Student: The target is a DUF3347 domain-containing protein from Bacteroidota.

Target sequence: MKNCMKSIVVIFVFLVGLQHVNAQETVLKEVLLTTLNSVNELDLSNLKTEDLMEYNTGLTDRIYEILESDKVEKEKVEAMKILSNDTERDLTDLLGKKMHKKYVKLMEDQLKPLIKKDKTLKHLF

Starting minibinder: MEEIIRELRRIADGIYRRILDLVEEAEETGDGEERERIMEAIRSLLAEHREVSARLRRARRAAQ

Modelled complex:
């Protein structure tokens, strides 16, 4: 129900769907990083923005290590769930609980139209 | 200064939305040549977005 919609898991499962389009295209990796860094609507300080961008660079690398792995889809989803739990803790520490909630909401809003159109991903909302 | 920051944010957000539209188009196309053209357009927009975003960060630093 709603709990699946509140976590960064939604973003990570969307990334498995993007793998369908072009699993190893470096352009899509940069799109992911740009998405995670698209925080202009948040009122973050410049220092916090720089810290978030550095974190997201490493996060994007870890996500793509999973996507590019030889794991089957089920194992990739499980690895993404584990990464998502770690990421939620790290981002909460970095942003604080209130701002982290706003960040997740912003990411959901940005990706929601794409996810609704993709039959593979629409059941996650 | 505030006006410059607002305009750079608008430009960056517009480029980002265009990138997402192109990702959707690449997902929907079945033609490999058309997909490659779309990916190249995305690459170009990503370069523009990086440039505008760097300008935005510099402007915000100058304003603090």
């Amino acid at each position: 129900m709603k709990n699946c919609m509140k976590s960064i898991v939604v973003i990570f499962v969307f990334l498995v769907g993007l793998q369908h389009v072009n699993a190893q295209e470096t352009v899509l990796k940069e799109v992911l990083l740009t998405t995670l860094n698209s925080v202009n609507e948040l009122d973050l300080s410049n220092l916090k923005t720089e810290d978030l961008m550095e974190y997201n660079t490493g996060l994007t690398d870890r996500i793509y290590e999973i996507l590019e792995s030889d794991k089957v889809e089920k194992e990739k989803v499980e690895a993404m769930k584990i990464l998502s739990n770690d990421t939620e803790r790290d981002l909460t520490d970095l942003l604080g609980k209130k701002m982290h909630k706003k960040y997740v909401k912003l990411m959901e809003d940005q990706l929601k139209p794409l996810i609704k159109k993709d039959k593979t991903l629409k059941h996650l909302f | 200064m505030e006006e410059i920051i607002r305009e750079l944010r608008r430009i960056a957000d517009g480029i980002y939305r265009r990138i997402l539209d192109l990702v959707e188009e690449a997902e929907e196309t079945g033609d490999g040549e058309e997909r490659e053209r779309i990916m190249e357009a995305i690459r170009s927009l990503l370069a523009e977005h990086r440039e505008v975003s760097a300008r935005l960060r510099r402007a915000r630093r100058a304003a603090q």

Tutor: The structures and binding effects discussed here are all predicted, not measured.

Student: The first mutant is Y16V/Q64E. On binder helix 1, Y16 lies against target T34, T35, S38 and Q110, hydrogen-bonding to T35 and Q110. The terminal Q64 grazes target N46. What happens?

Tutor: It ranks far better and becomes the working design. V16 contacts only S38, E64 hydrogen-bonds to N46, and binder R61 loses its salt bridge to target E50. Valine may fit more comfortably than the bulky ring, though either swap could drive the gain.

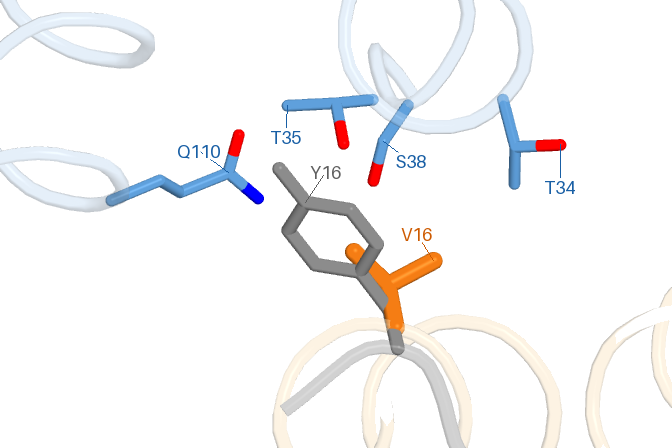
Y16V beside target T34, T35, S38 and Q110, with the old side chain gray, the new one orange and target residues blue. Here and below, any dashes link polar atoms that lie close in one sampled model; the discussion ignores those that don't recur across predictions.

Student: What about E28L/L46S? Binder E28 forms a salt bridge with target K117, while L46, on helix 2, rests on target E30, V31 and T34.

Tutor: This mutant is far less likely to bind, by the model. It cannot be placed reliably, so its contacts are unknown. Losing a charge pair and a nonpolar anchor together is a plausible cause.

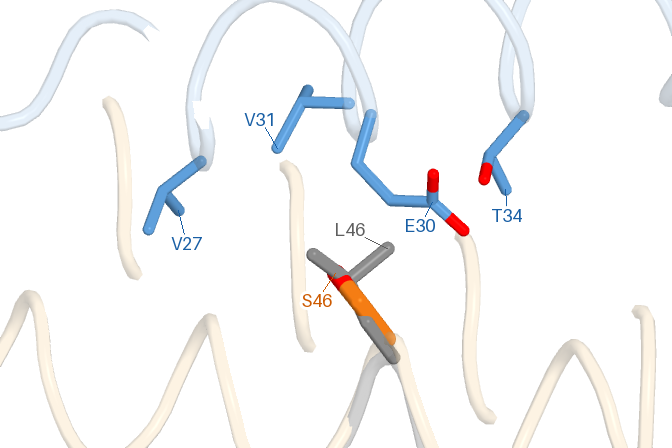
L46S with target V27, E30, V31 and T34.

Student: And R9K/M39Y? R9, on helix 1, touches target N40, and M39, on helix 2, covers target Q24, V27 and L28.

Tutor: The pair is predicted to stabilize the complex and joins the working design. Both residues keep their partners, and binder D13 gains packing against N40. Tyrosine may cover the nonpolar V27 and L28 more fully, but its effect is not isolated.

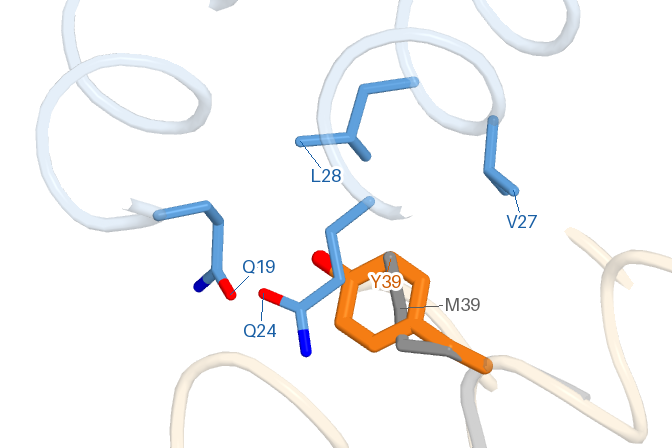
M39Y near target Q24, V27 and L28.

Student: How does E7R/R60Q fare? Binder E7 has no lasting target contact. R60, late in helix 2, hydrogen-bonds to target N46 and the L44 backbone.

Tutor: It ranks about the same, so the working design stays. Q60 only brushes N46, and binder E36 loses a hydrogen bond to target Q24. The arginine's bonds seem dispensable, unless E7R compensates.

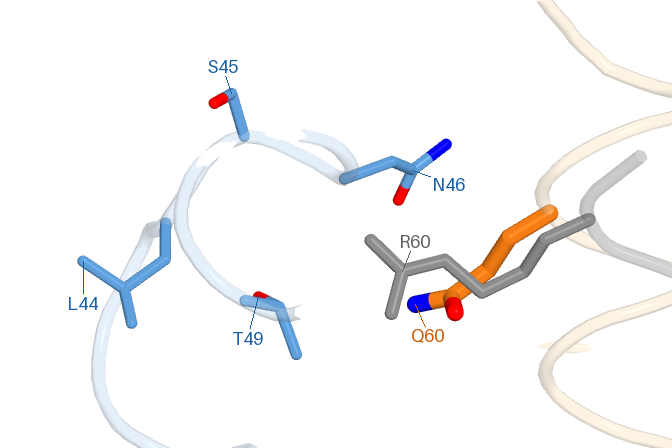
R60Q beside target L44, S45 and N46.

Student: In K9R/L46M, the old lysine touches target N40, and the leucine touches target E30 and V31. What is the result?

Tutor: It is predicted to destabilize the complex greatly. R9 keeps N40, and M46 reaches target E30, V31 and T34. Binder R43 gains a salt bridge to target E25, but binder E36 and Y39 lose target Q24. Flexible methionine may seat helix 2 differently, though the return to arginine could also matter.

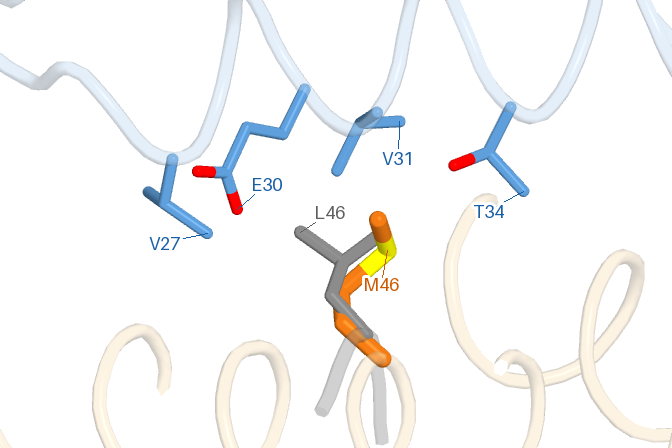
L46M among target V27, E30, V31 and T34.

Student: L46F/R60Y replaces that same leucine, plus the arginine bonded to target L44 and N46. How does it rank?

Tutor: Far worse. F46 meets target E30, V31 and T34, Y60 has no stable partner, and binder E64 loses its bond to N46. Since R60Q appears tolerated, a poorly fitting ring at 46 is a reasonable suspect.

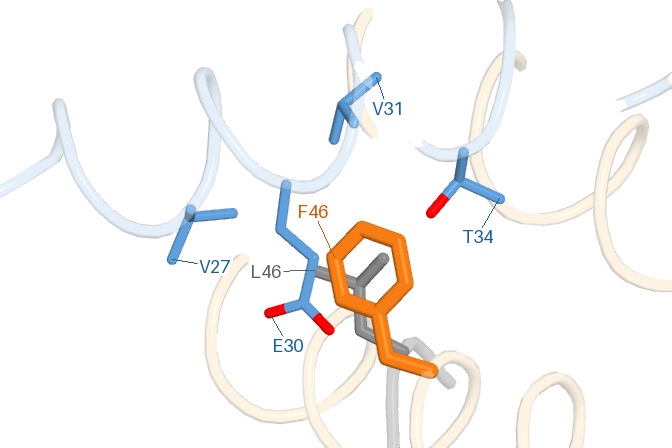
L46F against target V27, E30, V31 and T34.

Student: Next is A12S/D13N/R35E. On helix 1, A12 grazes target N40, while D13 hydrogen-bonds to it and sits near target E41. R35, on helix 2, has no steady partner.

Tutor: By the model, this mutant is more likely to bind, and it becomes the working design. N13 keeps the hydrogen bond, S12 still grazes N40, and E35 brushes target Q24. Binder L20 gains target P113 and L114, binder V23 gains P113, and binder E24 leaves target L114 and K117. Removing a negative charge beside E41 plausibly helps, although the three swaps share the credit.

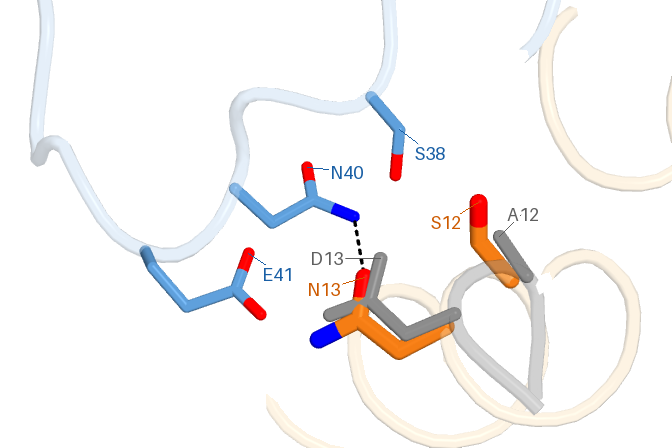
D13N and A12S near target S38, N40 and E41.

Student: What of L20I/I42N/E64K? L20, on helix 1, nestles against target Q110, P113 and L114. I42, on helix 2, touches target V27, and E64 bonds to target N46.

Tutor: It ranks far worse. I20 retains only P113, N42 skims target V27 and V31, and K64 loses N46. Thinner nonpolar packing and the missing hydrogen bond may both contribute.

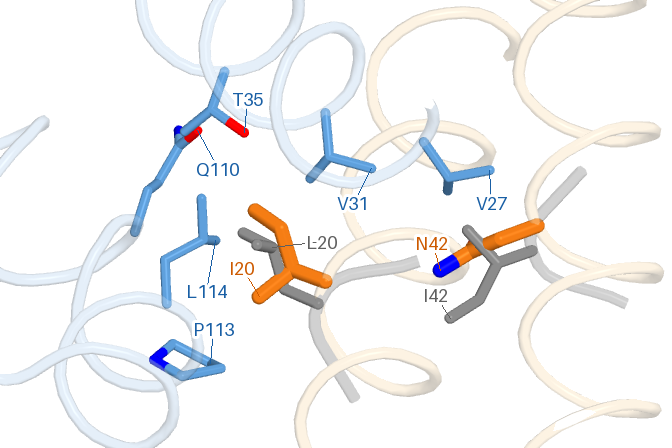
L20I and I42N with target V27, V31, Q110, P113 and L114.

Student: And I19K/R57Y/R60E? I19, on helix 1, rests on target V31. On helix 2, R57 grazes target E50 and M53, and R60 bonds to target L44 and N46.

Tutor: These swaps are predicted to destabilize the complex. K19 hydrogen-bonds to target T34, while Y57 and E60 make only glancing contacts. Binder R61 regains its bridge to E50, and binder L46 trades T34 for target V27. The new polar contacts may not repay the lost packing on V31.

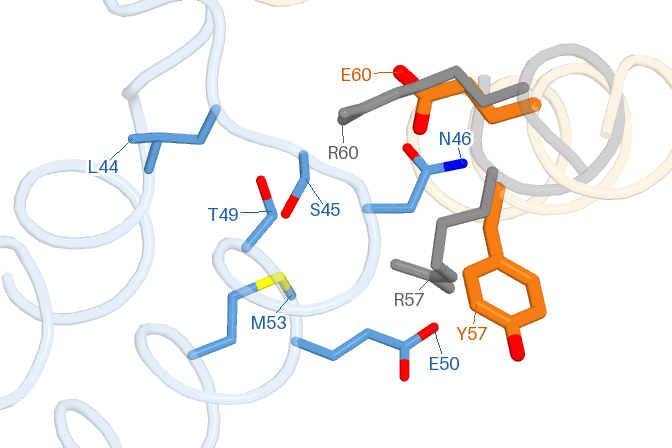
R60E and R57Y near target L44, N46, E50 and M53.

Student: H49M/R57Q changes two helix 2 residues: the histidine against target T34 and the arginine skimming target E50 and M53. What follows?

Tutor: Binding is far less likely, by the model. M49 still meets T34, Q57 has no lasting contact, and binder L20 and V23 lose target P113. Binder E24 also loses packing on target K116. The swaps may shift the whole binder, but the local contacts do not explain so large a drop.

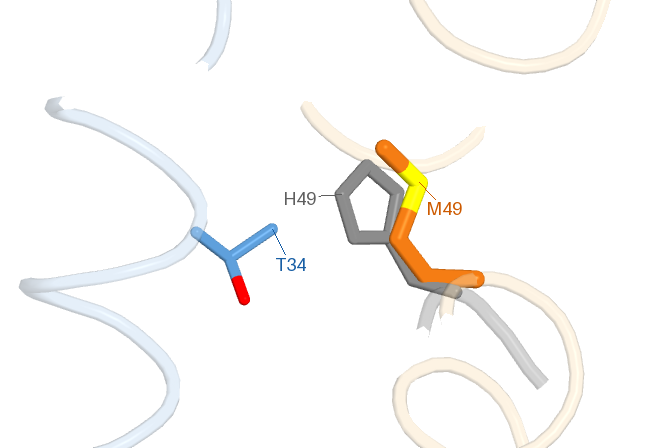
H49M beside target T34.

Student: How about E24I/R61K? Binder E24, on helix 1, now forms a salt bridge with target K116, and R61 lightly touches target N46 and E50.

Tutor: That ranks worse. I24 lies on target P113 and L114, K61 has no steady contact, and binder L20 and V23 lose P113. Isoleucine gives up the charge pair and may displace its neighbors.

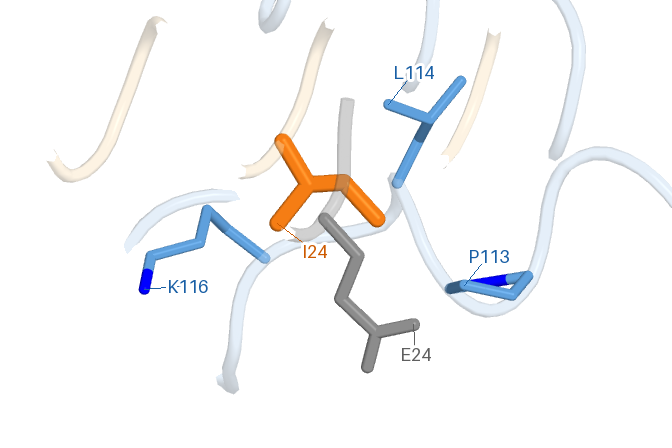
E24I with target P113, L114 and K116.

Student: Take L20I/Y39H. The leucine contacts target Q110, P113 and L114, and the tyrosine covers target Q24, V27 and L28.

Tutor: The pair is predicted to destabilize the complex strongly. I20 keeps only L114, H39 just reaches V27, and binder E24 loses its bridge to target K116. Isoleucine's different branching and histidine's smaller, polar ring probably loosen two patches at once.

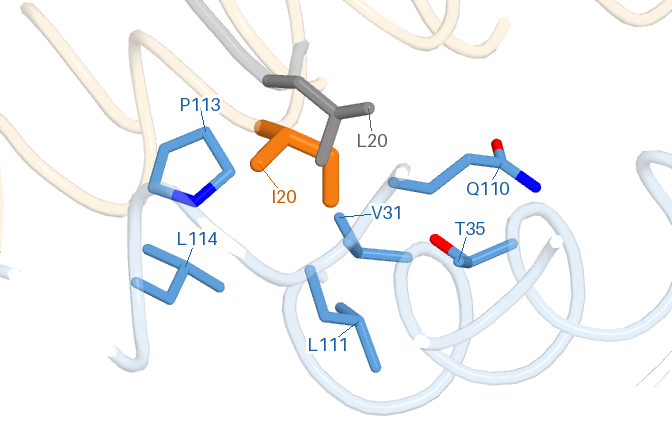
L20I near target V31, Q110, P113 and L114.

Student: What does E27R/E35S do? Binder E27, late in helix 1, pairs with target K117, and E35 grazes target Q24.

Tutor: It makes binding less likely, by the model. R27 bridges to target D118 instead, and S35 has no stable contact. Binder E24 takes up K117, but binder L20 loses target P113 and L114, and binder V23 loses P113. The new charge pairing may pull helix 1 off its packing.

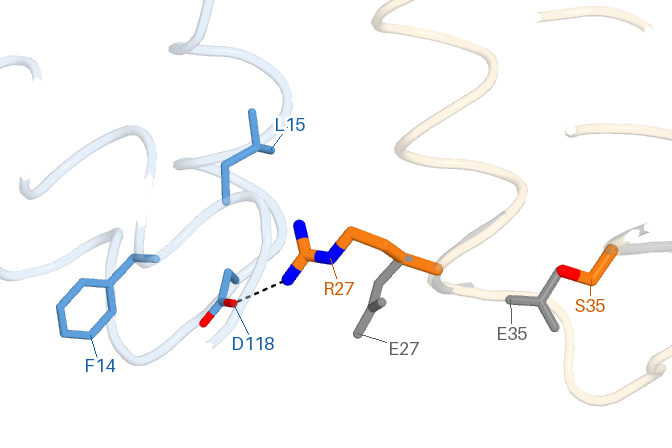
E27R and E35S with target F14, L15 and D118, the old binder laid onto the new pose.

Student: And L20S/L46N? One leucine sits on target Q110, P113 and L114, the other on target E30, V31 and T34.

Tutor: The mutant ranks worse. S20 hardly reaches P113, while the new asparagine touches E30 and hydrogen-bonds to the backbone of target V27. Lost nonpolar surface is the likely cost. The contacts do not clearly explain why mutants with gentler swaps here fall further.

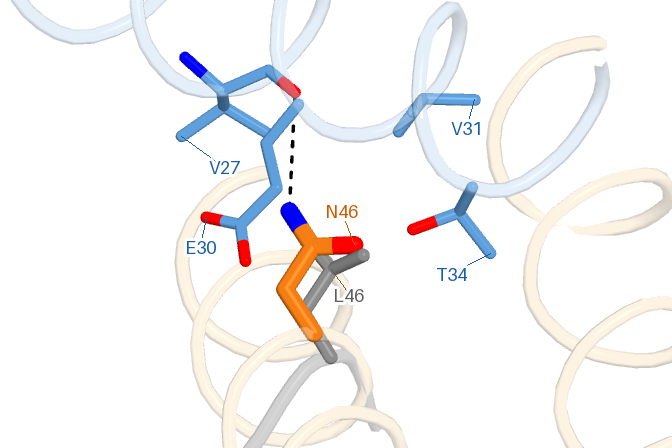
L46N among target V27, E30, V31 and T34.

Student: Consider S12H/E24D/R60F. Beforehand, S12 brushes target N40, E24 pairs with target K116, and R60 bonds to target L44 and N46.

Tutor: Together they are predicted to destabilize the complex. H12 touches target S38 and bonds to N40, D24 keeps the salt bridge and meets target P113, and F60 rests on N46 without hydrogen bonds. Binder L20 loses target L114, and binder V23 loses target V31. The shorter aspartate may hold its bridge at the expense of nearby packing.

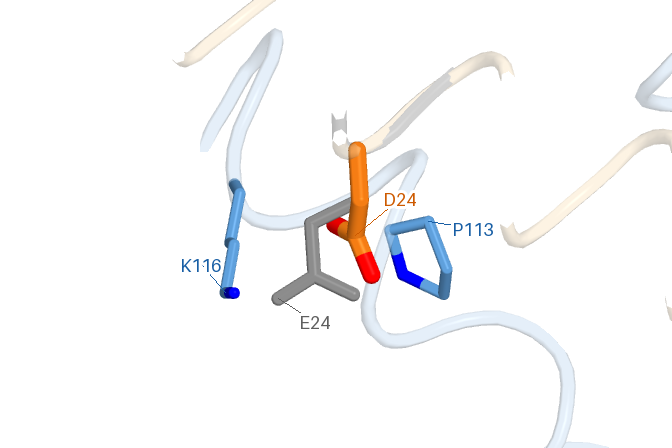
E24D beside target P113 and K116.

Student: E24P/Y39M replaces the glutamate paired with target K116 and the tyrosine over target Q24, V27 and L28. How does it fare?

Tutor: By the model, it is less likely to bind. P24 touches target L114 and M39 keeps the tyrosine's partners, but binder L20 and V23 lose target P113. Proline removes the salt bridge and may distort helix 1.

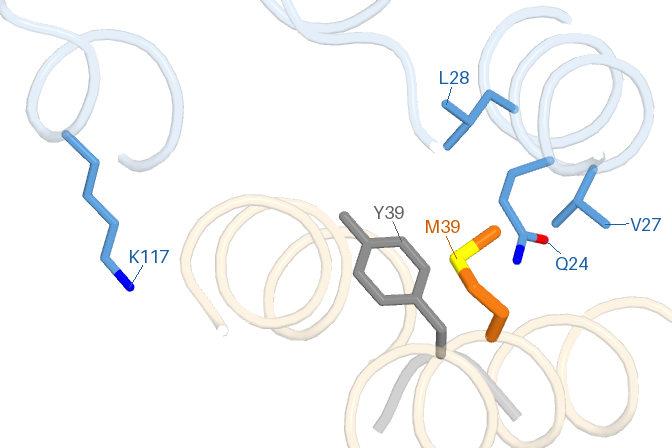
Y39M near target Q24, V27 and L28.

Student: What about V16Y/I42Y? Binder V16 touches target S38, and I42 touches target V27.

Tutor: It ranks far worse, with no trustworthy placement from which to read contacts. Two large rings may crowd the interface. The starting design accommodates Y16, so the lost pose may reflect Y42 or the combination.

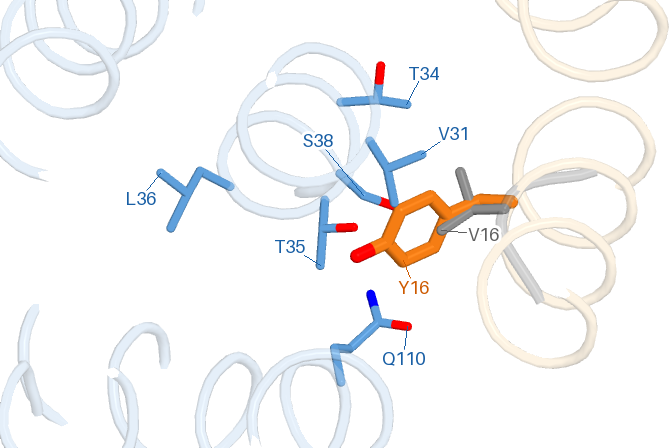
V16Y with target T34, T35, S38 and Q110, the mutant laid onto the earlier design's pose.

Student: Which design is best overall?

Tutor: The working design carrying R9K/A12S/D13N/Y16V/R35E/M39Y/Q64E. It ranks far better than the start, and its interface is predicted with confidence.

Final sequence: MEEIIRELKRISNGIVRRILDLVEEAEETGDGEEEERIYEAIRSLLAEHREVSARLRRARRAAE

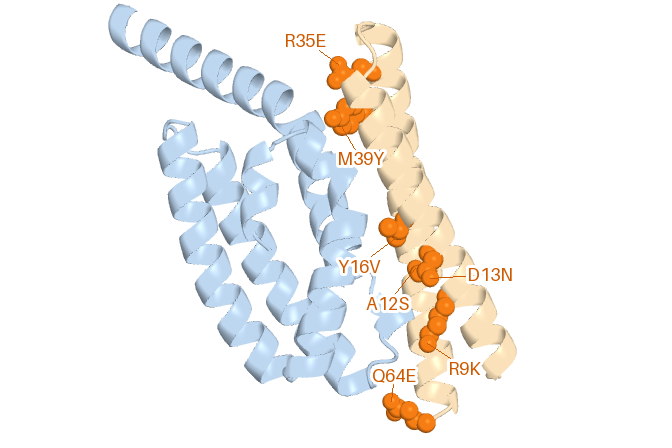
The final complex, with the target pale blue, the binder pale orange and side chains that differ from the start as orange spheres.

Student: So what does this target want from a binder?

Tutor: The predictions favor a closely fitted, mostly nonpolar core, although the grouped swaps make each preference an inference. Binder I19, V23, Y39, I42, L46 and H49 cover the target helix around V27, L28, V31 and T34, while binder L20 meets target P113 and L114. Leucine looks best at 20 and 46, with a small side chain at 16 and tyrosine at 39.

Around that core, they favor a neutral hydrogen-bonding residue at binder position 13, beside target N40 and E41. Glutamates suit binder positions 24 and 27, facing target K116 and K117, and position 64, facing target N46. They disfavor polar replacements for the core's aliphatic residues, rings at 16, 42 or 46, and new salt bridges or hydrogen bonds that come at the cost of core packing.